# Building a Binder Against a MazG-like Pyrophosphohydrolase

The target is a MazG-like nucleotide pyrophosphohydrolase family protein from *Azomonas agilis*; the chain used here may be one domain of it. Enzymes of this family hydrolyse nucleoside triphosphates to monophosphates. The binder is an 80-residue miniprotein. All structures here are modelled, and every verdict on binding is a computer's prediction about the interface, not a measurement.

Target sequence: MSRLRELLVDLESIAPVFSTTPLTSEQTEHLKRVAQIADSYMGTLTTGVSAIGWCMAAAADNKDFGLDADELVSLSWLRWLLQELGSLTMVMNDLSRGAEDRLSLAKKGAAQ

Starting binder sequence: ASLLEFLLMKEKLEILKLFVKALDFLIKLLKKKADDDDDDDDDDDDEFDKSAIKKAKKAKKAALKELDQDSKIIKSVAKN

Co-folded model of the target and the binder:
Amino acid sequence: MSRLRELLVDLESIAPVFSTTPLTSEQTEHLKRVAQIADSYMGTLTTGVSAIGWCMAAAADNKDFGLDADELVSLSWLRWLLQELGSLTMVMNDLSRGAEDRLSLAKKGAAQ
Amino acid sequence: ASLLEFLLMKEKLEILKLFVKALDFLIKLLKKKADDDDDDDDDDDDEFDKSAIKKAKKAKKAALKELDQDSKIIKSVAKN
């Protein structure tokens, strides 16, 4: 969805600014919270994908049973949802790594 | 808090709601299949179906708990 891309654009706007300069205490707290939220979100996403995958495999293995039109539409929606969950997982991983990398660069600069 | 942090938390809440709805549909579908499967007794398939329903219910319970916890955090931020 477009929200996913908005989050990526927002991080890119922050990341180039932080690449060479020291971070304030507020900026450091912000990046730490972003990394924590992204990690938690990634855990939620992977749990959801696993649970949905198990259910869909059980449904597929459990015979050729007749799904009505509403159930087929709902199953199509679930396939789309799994694709979105996978994309969101990749974005959250990039967001978490980006925040941690920026924090690491600031720590090395301070140690100098 | 920053706009990015708020948007991330709000987005996570919406995904949790969609996840609960998806699991509710899947549990209902699997229960419907179990009722229709009276005439064919495959032992291996039965064990797999019970495992899938159990996993879905566990994931739904975890998602609802996380949704409650995150909702309290967001309400606290909004009050302040």
């Amino acid at each position: 969805m477009s929200r996913l891309r908005e989050l990526l654009v927002d991080l890119e706007s922050i990341a180039p600014v932080f690449s060479t300069t020291p971070l304030t205490s507020e900026q450091t707290e912000h990046l730490k919270r972003v990394a924590q939220i992204a990690d938690s979100y990634m855990g939620t996403l992977t749990t959801g994908v696993s649970a949905i995958g198990w259910c869909m495999a059980a449904a597929a293995d459990n015979k050729d049973f007749g799904l009505d039109a509403d159930e087929l539409v709902s199953l199509s929606w679930l396939r789309w949802l799994l694709q979105e969950l996978g994309s969101l997982t990749m974005v959250m991983n990039d967001l978490s790594r980006g925040a941690e990398d920026r924090l690491s660069l600031a720590k090395k600069g301070a140690a100098q | 808090a920053s706009l990015l942090e708020f948007l991330l938390m709000k987005e996570k809440l919406e995904i949790l709601k969609l996840f609960v709805k998806a699991l509710d549909f899947l549990i209902k579908l699997l229960k419907k299949k179990a009722d229709d499967d009276d005439d064919d007794d495959d032992d291996d398939d039965d064990e797999f179906d019970k495992s899938a329903i159990k996993k879905a219910k566990k994931a739904k319970k975890a998602a609802l708990k996380e949704l409650d916890q995150d909702s309290k955090i967001i309400k606290s931020v909004a009050k302040n």

The target site is mostly helical. Nonpolar residues such as Leu7, Ile37, Ile52, Cys55, Trp77 and Leu85 line much of it, with polar Ser40, Tyr41 and Thr44 among them. A loop from Asn62 to Asp68 and the acidic Glu71 lie at one end. The binder's helix 1 makes most of the contacts, and helix 2 adds others, including Phe48 against the target's Trp54.

Each mutant below is compared with the parent, the best design so far.

## Alanine 63 to phenylalanine

This mutation in binder helix 2 is predicted to be advantageous, and the mutant becomes the parent. Ala63 has no steady contact with the target. Phe63 packs against target Thr44, Thr47 and Gly48, and binder Ile15, Leu18 and Phe19 each gain a contact too. A likely reason is that the large aromatic side chain buries surface that alanine is too small to reach.

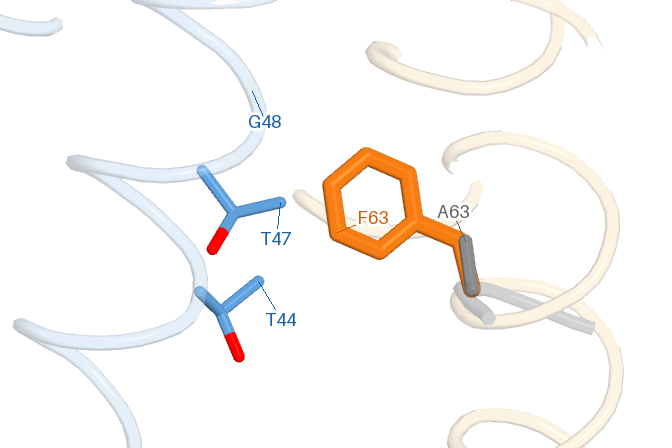
Alanine 63 to phenylalanine, with the old side chain in gray, the new one in orange, and target Thr44, Thr47 and Gly48 in blue. Dashes in these pictures mark polar contacts in a single prediction; the text follows the consensus of the predictions, so the two can differ.

## Leucine 30 to arginine

In binder helix 1, this mutation is expected to hurt, so the parent stays. Leu30 packs against target Cys55, Ala58 and Ala59, whereas Arg30 only grazes Ala58 and Asn62. Binder Lys33 and Phe48 each lose a contact as well. Probably a charged side chain is a poor replacement for leucine among such nonpolar neighbours.

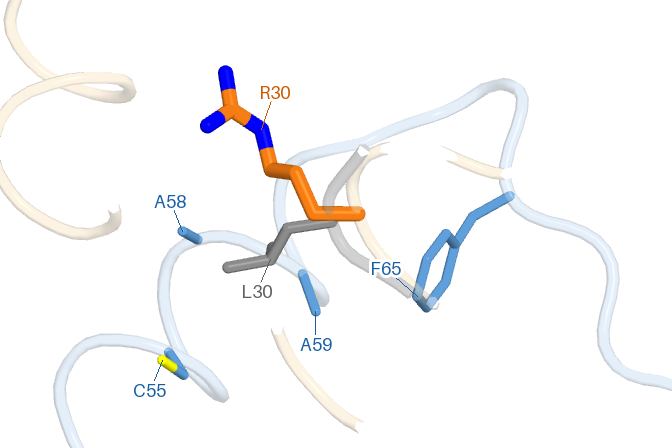
Leucine 30 to arginine, near target Cys55, Ala58, Ala59 and Phe65.

## Lysine 33 to asparagine

The predicted effect is positive, and the mutant is the new parent. Near the end of binder helix 1, Lys33 packs on target Asn62 and Phe65. Asn33 keeps Phe65, its side chain hydrogen-bonds to the backbone of Gly66, and its own backbone hydrogen-bonds to Asn62. The short polar side chain seems suited to this loop. Binder Glu5 also gains a hydrogen bond to target His30.

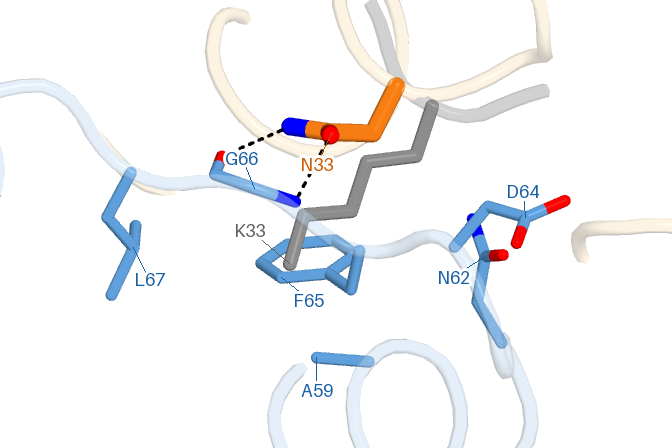
Lysine 33 to asparagine, beside target residues Ala59, Asn62, Asp64, Phe65, Gly66 and Leu67.

## Lysine 12 to isoleucine

This one is predicted to be strongly damaging, and the parent is kept. On binder helix 1, Lys12 hydrogen-bonds to target Ser40 and packs on Tyr41. Ile12 still packs on Tyr41 and adds Met92, but it cannot hydrogen-bond through its side chain, which may be part of the cost. Contacts from binder Leu4, Glu5 and Leu8 are lost too.

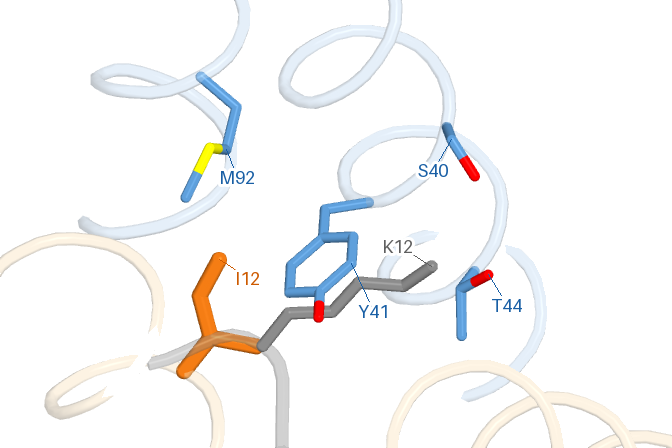
Lysine 12 to isoleucine, with target Ser40, Tyr41, Thr44 and Met92.

## Leucine 30 to alanine

Position 30 again, and the mutation is expected to hurt badly; the parent does not change. Leu30 now packs on target Cys55, Ala58, Ala59 and Phe65. Ala30 loses all of that packing and keeps only a backbone hydrogen bond to Asn62. Alanine is nonpolar but small, so lost bulk is the likely problem.

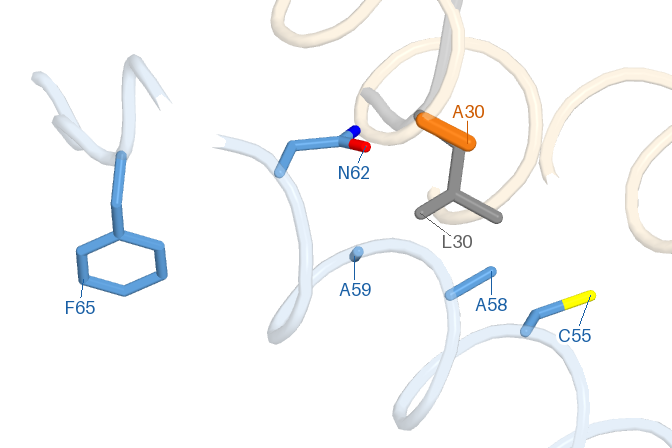
Leucine 30 to alanine, with target Cys55, Ala58, Ala59, Asn62 and Phe65.

## Phenylalanine 25 to histidine

The mutation is predicted to be damaging, and the parent carries on. Phe25, on binder helix 1, packs against target Glu71 and Ser74; His25 keeps only Ser74. Histidine is also aromatic, but it is smaller and more polar, which probably weakens the packing.

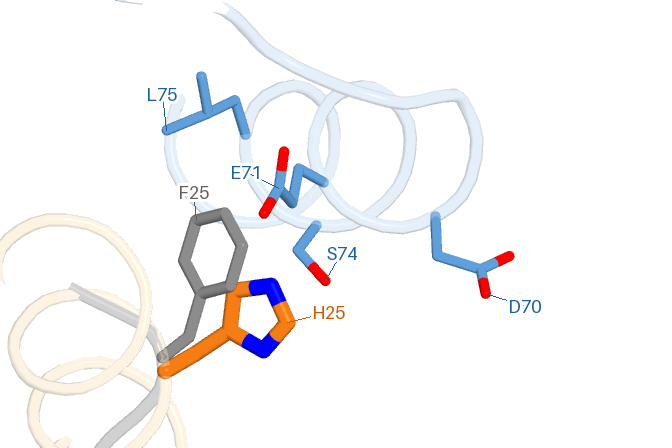
Phenylalanine 25 to histidine, near target Asp70, Glu71, Ser74 and Leu75.

## Leucine 26 to glutamine

Here the predicted effect is negative, and the parent remains. Binder Leu26 packs on target Ile52, Cys55 and Leu78. Gln26 touches all three and even adds a side-chain hydrogen bond to the backbone of Ile52. The likely cost is a polar group placed among nonpolar residues. Elsewhere, Glu5 and Asn33 each lose a hydrogen bond to the target.

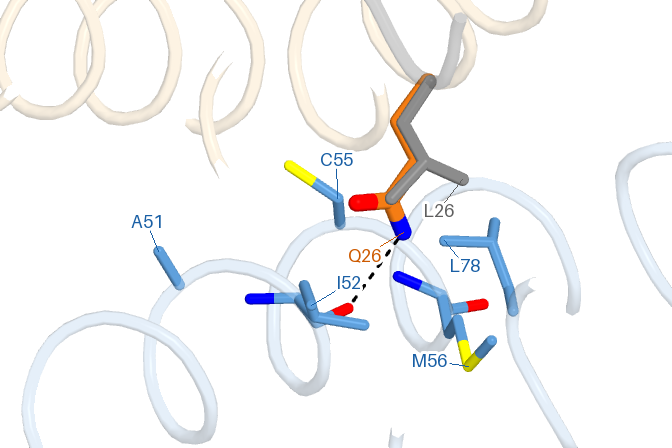
Leucine 26 to glutamine, with target Ala51, Ile52, Cys55, Met56 and Leu78.

## Phenylalanine 19 to tryptophan

This mutation is expected to hurt, and the parent is retained. On binder helix 1, Phe19 packs on target Thr44, Leu45, Gly48, Ile52 and Leu85. Trp19 keeps them all, adds Val49 and Leu82, and hydrogen-bonds to the backbone of Thr44. The contacts therefore do not explain the result; tryptophan may simply be too bulky here.

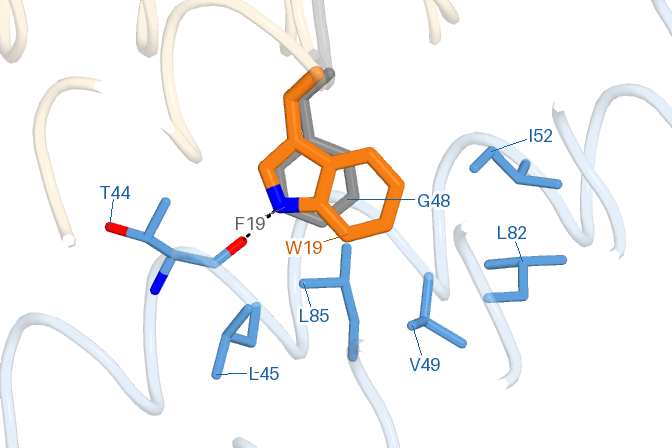
Phenylalanine 19 to tryptophan, among target Thr44, Leu45, Gly48, Val49, Ile52, Leu82 and Leu85.

## Phenylalanine 19 to threonine

At the same position, threonine is predicted to be severely damaging, so the parent holds. Phe19's packing shrinks to a light touch on target Gly48, Leu81 and Leu85. Binder Glu5, Glu11 and Lys21 also lose contacts. Threonine is small and partly polar, and probably fills too little of this nonpolar surface.

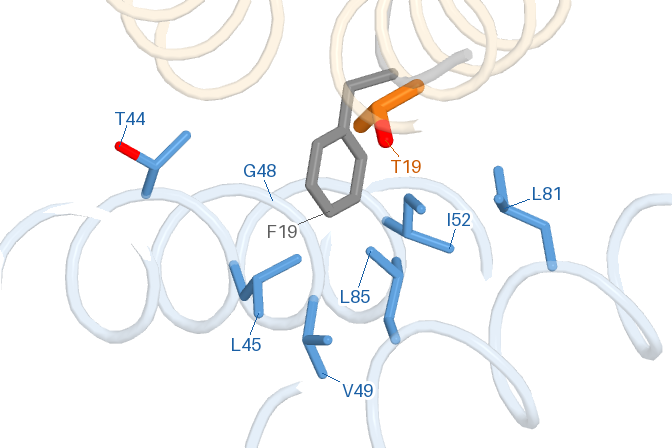
Phenylalanine 19 to threonine, with target Thr44, Leu45, Gly48, Val49, Ile52, Leu81 and Leu85.

## Alanine 56 to isoleucine

The predicted effect is strongly negative, and the parent is unchanged. On binder helix 2, Ala56 only just reaches target Cys55. Ile56 packs on it properly, yet binder Leu23 loses target Ala51 and Leu30 loses Ala59. Added bulk may fit poorly at this position.

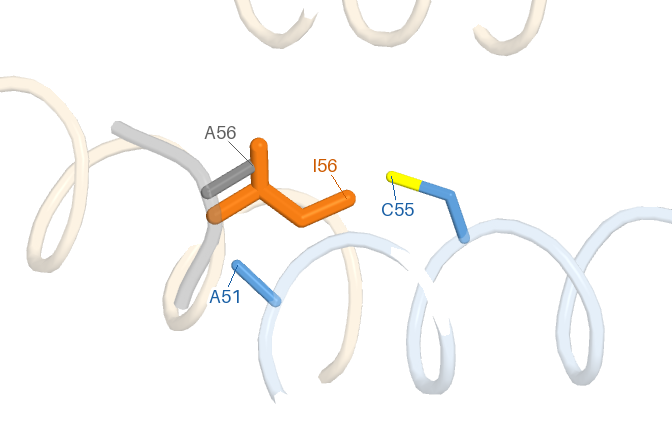
Alanine 56 to isoleucine, near target Ala51 and Cys55.

## Leucine 30 to valine

Valine at position 30 is predicted to be damaging, and the parent stays in place. Val30 still packs on target Cys55 and Ala58 but loses Ala59 and Phe65. Valine is nonpolar but smaller than leucine, so reduced reach is a plausible cause. Hydrogen bonds from binder Glu5 and Asn33 are also lost.

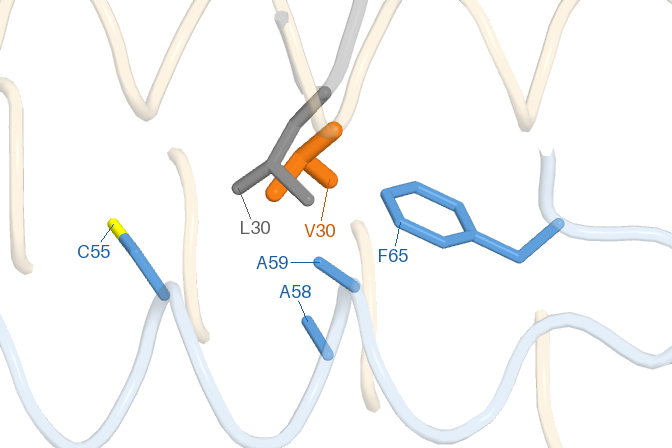
Leucine 30 to valine, with target Cys55, Ala58, Ala59 and Phe65.

## Serine 2 to asparagine

This mutation is predicted to be tolerated, with almost no change, and the parent is not replaced. At the start of binder helix 1, Ser2 hydrogen-bonds to target His30, while Asn2 packs against it instead. Both side chains are small and polar, which may be why the swap matters so little.

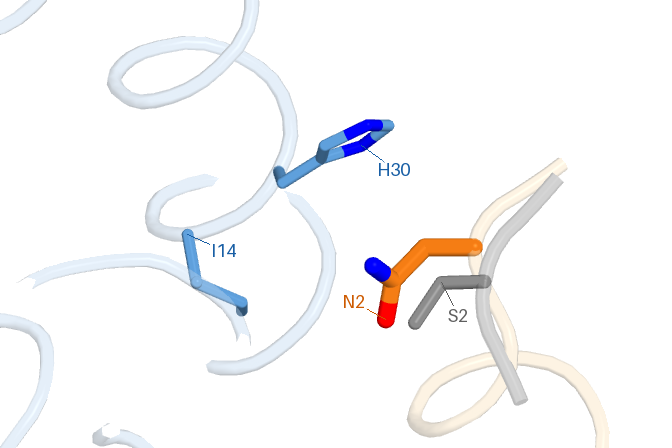
Serine 2 to asparagine, beside target Ile14 and His30.

## Glutamate 66 to aspartate

Another mutation predicted to be tolerated, again leaving the parent as it was. On binder helix 2, Glu66 hydrogen-bonds to target Thr44. Aspartate has the same charge but is shorter, and Asp66 makes no steady contact. That hydrogen bond seems to count for little in the prediction.

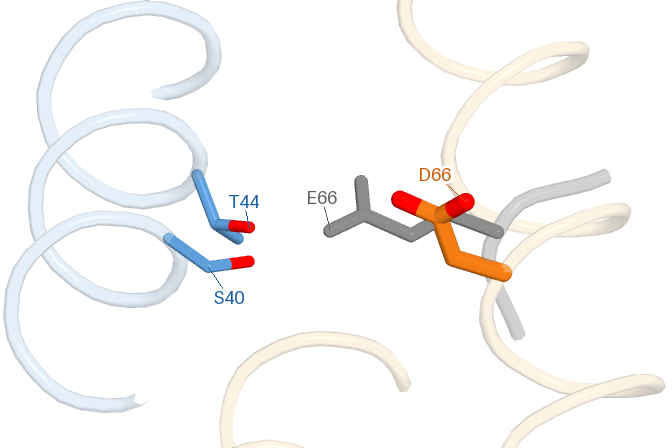
Glutamate 66 to aspartate, near target Ser40 and Thr44.

## Leucine 8 to glutamate

The mutation is expected to hurt severely, and the parent is kept. Binder Leu8 packs on target Ile37, Met92 and Leu95. The mutant's placement is too uncertain for its contacts to be read. A negative charge on this nonpolar patch is a likely cause.

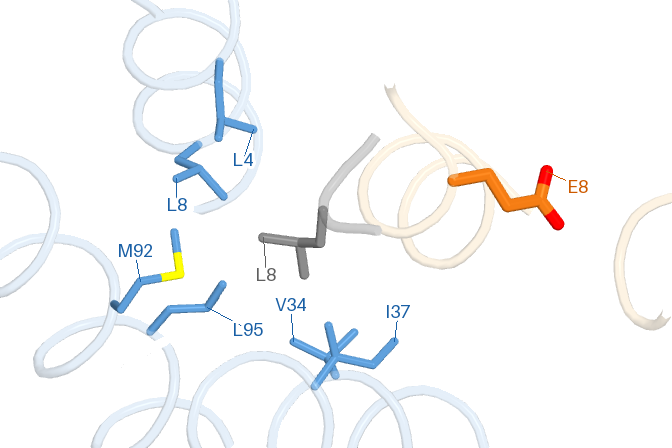
Leucine 8 to glutamate, with the mutant laid onto the earlier design's pose, near target Leu4, Leu8, Val34, Ile37, Met92 and Leu95.

## Leucine 26 to valine

Back at position 26, valine is predicted to be highly damaging, and the parent survives. Leu26 packs on target Ile52, Cys55 and Leu78; Val26 keeps only Cys55. Valine stays nonpolar, so its smaller size is the likelier fault. Binder Glu5, Leu18 and Lys21 lose contacts as well.

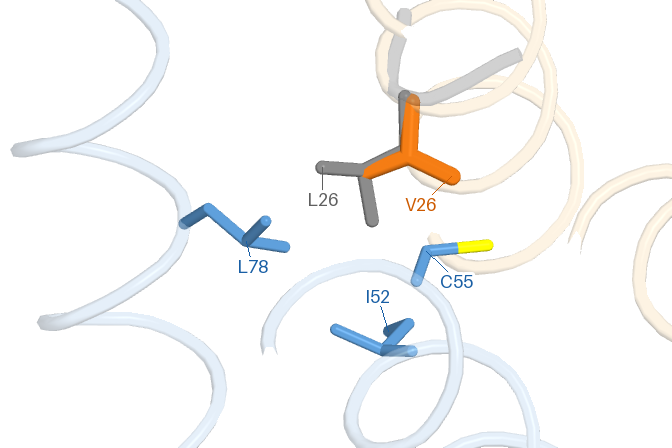
Leucine 26 to valine, with target Ile52, Cys55 and Leu78.

## Phenylalanine 19 to leucine

Leucine at position 19 is predicted to be advantageous, and this mutant becomes the parent. Leu19 packs only on target Gly48 and Leu85, giving up Thr44, Leu45 and Ile52. Binder Leu18 gains Trp80, while Ala52 loses Trp54. The contacts alone do not account for the gain; a mid-sized nonpolar side chain may fit better.

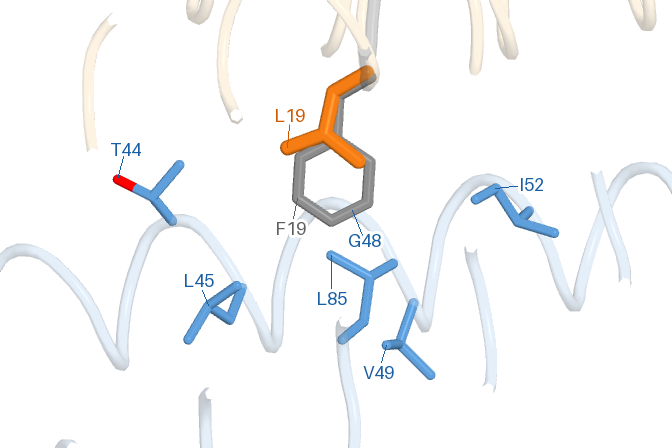
Phenylalanine 19 to leucine, with target Thr44, Leu45, Gly48, Val49, Ile52 and Leu85.

## Phenylalanine 48 to leucine

On binder helix 2, this mutation is expected to help, and the mutant is carried forward. Phe48 packs on target Trp54, Ala57 and Ala58. Leu48 keeps Trp54 and Ala58 and exchanges Ala57 for Asp61, while binder Ala52 regains Trp54. Leucine evidently preserves most of the packing, but why it does better is not clear from the contacts.

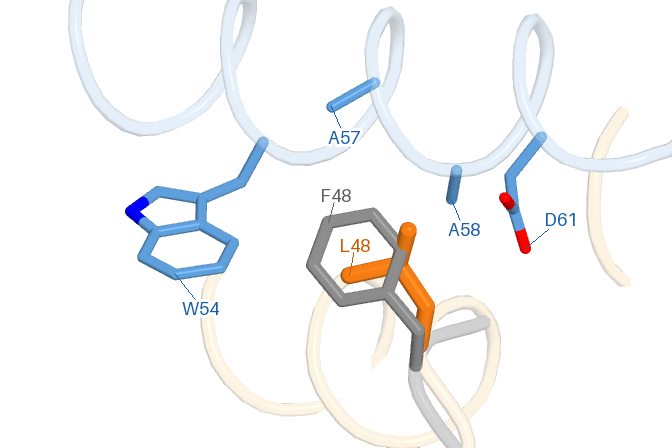
Phenylalanine 48 to leucine, near target Trp54, Ala57, Ala58 and Asp61.

## The best design

The last mutant is the best overall, and is predicted to be far better than the start. It carries Phe63, Asn33, Leu19 and Leu48.

Final binder sequence: ASLLEFLLMKEKLEILKLLVKALDFLIKLLKKNADDDDDDDDDDDDELDKSAIKKAKKAKKAFLKELDQDSKIIKSVAKN

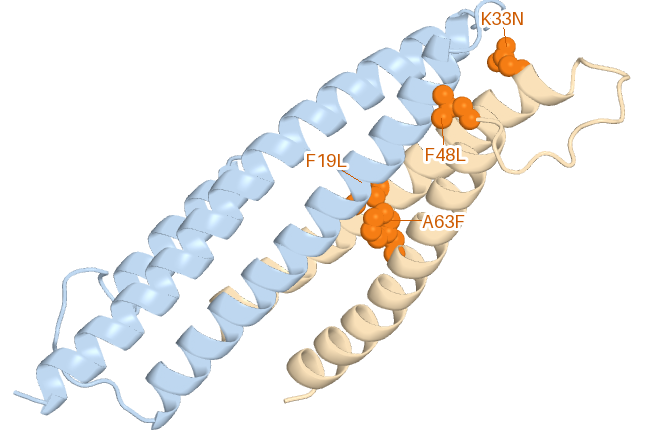
The whole final complex, with the target in pale blue, the binder in pale orange, and the side chains that differ from the start as orange spheres.

## What this target wants from a binder

The predictions favor a nonpolar ridge along binder helix 1. Leucine is the best residue tried at positions 8, 19, 26 and 30. Position 30 faces target Cys55, Ala58 and Ala59, and arginine, valine and alanine all do worse there. Position 26 disfavors both polar glutamine and smaller valine. Position 19 prefers leucine to phenylalanine, tryptophan or threonine, so more contacts do not guarantee a better prediction. Position 25 favors phenylalanine over histidine.

Polar side chains belong at particular places. Lysine is favored over isoleucine at position 12, beside target Ser40 and Tyr41, and asparagine over lysine at position 33, beside the Asn62 to Asp68 loop. Positions 2 and 66 tolerate the one conservative change tried at each.

On helix 2, the predictions favor phenylalanine at position 63, against Thr44, Thr47 and Gly48, and leucine at position 48, against Trp54. Position 56 is better left as alanine than filled with isoleucine. Above all, they warn against placing charge on the nonpolar patches, trimming leucines that pack well, or adding bulk without checking its effect on neighbouring contacts.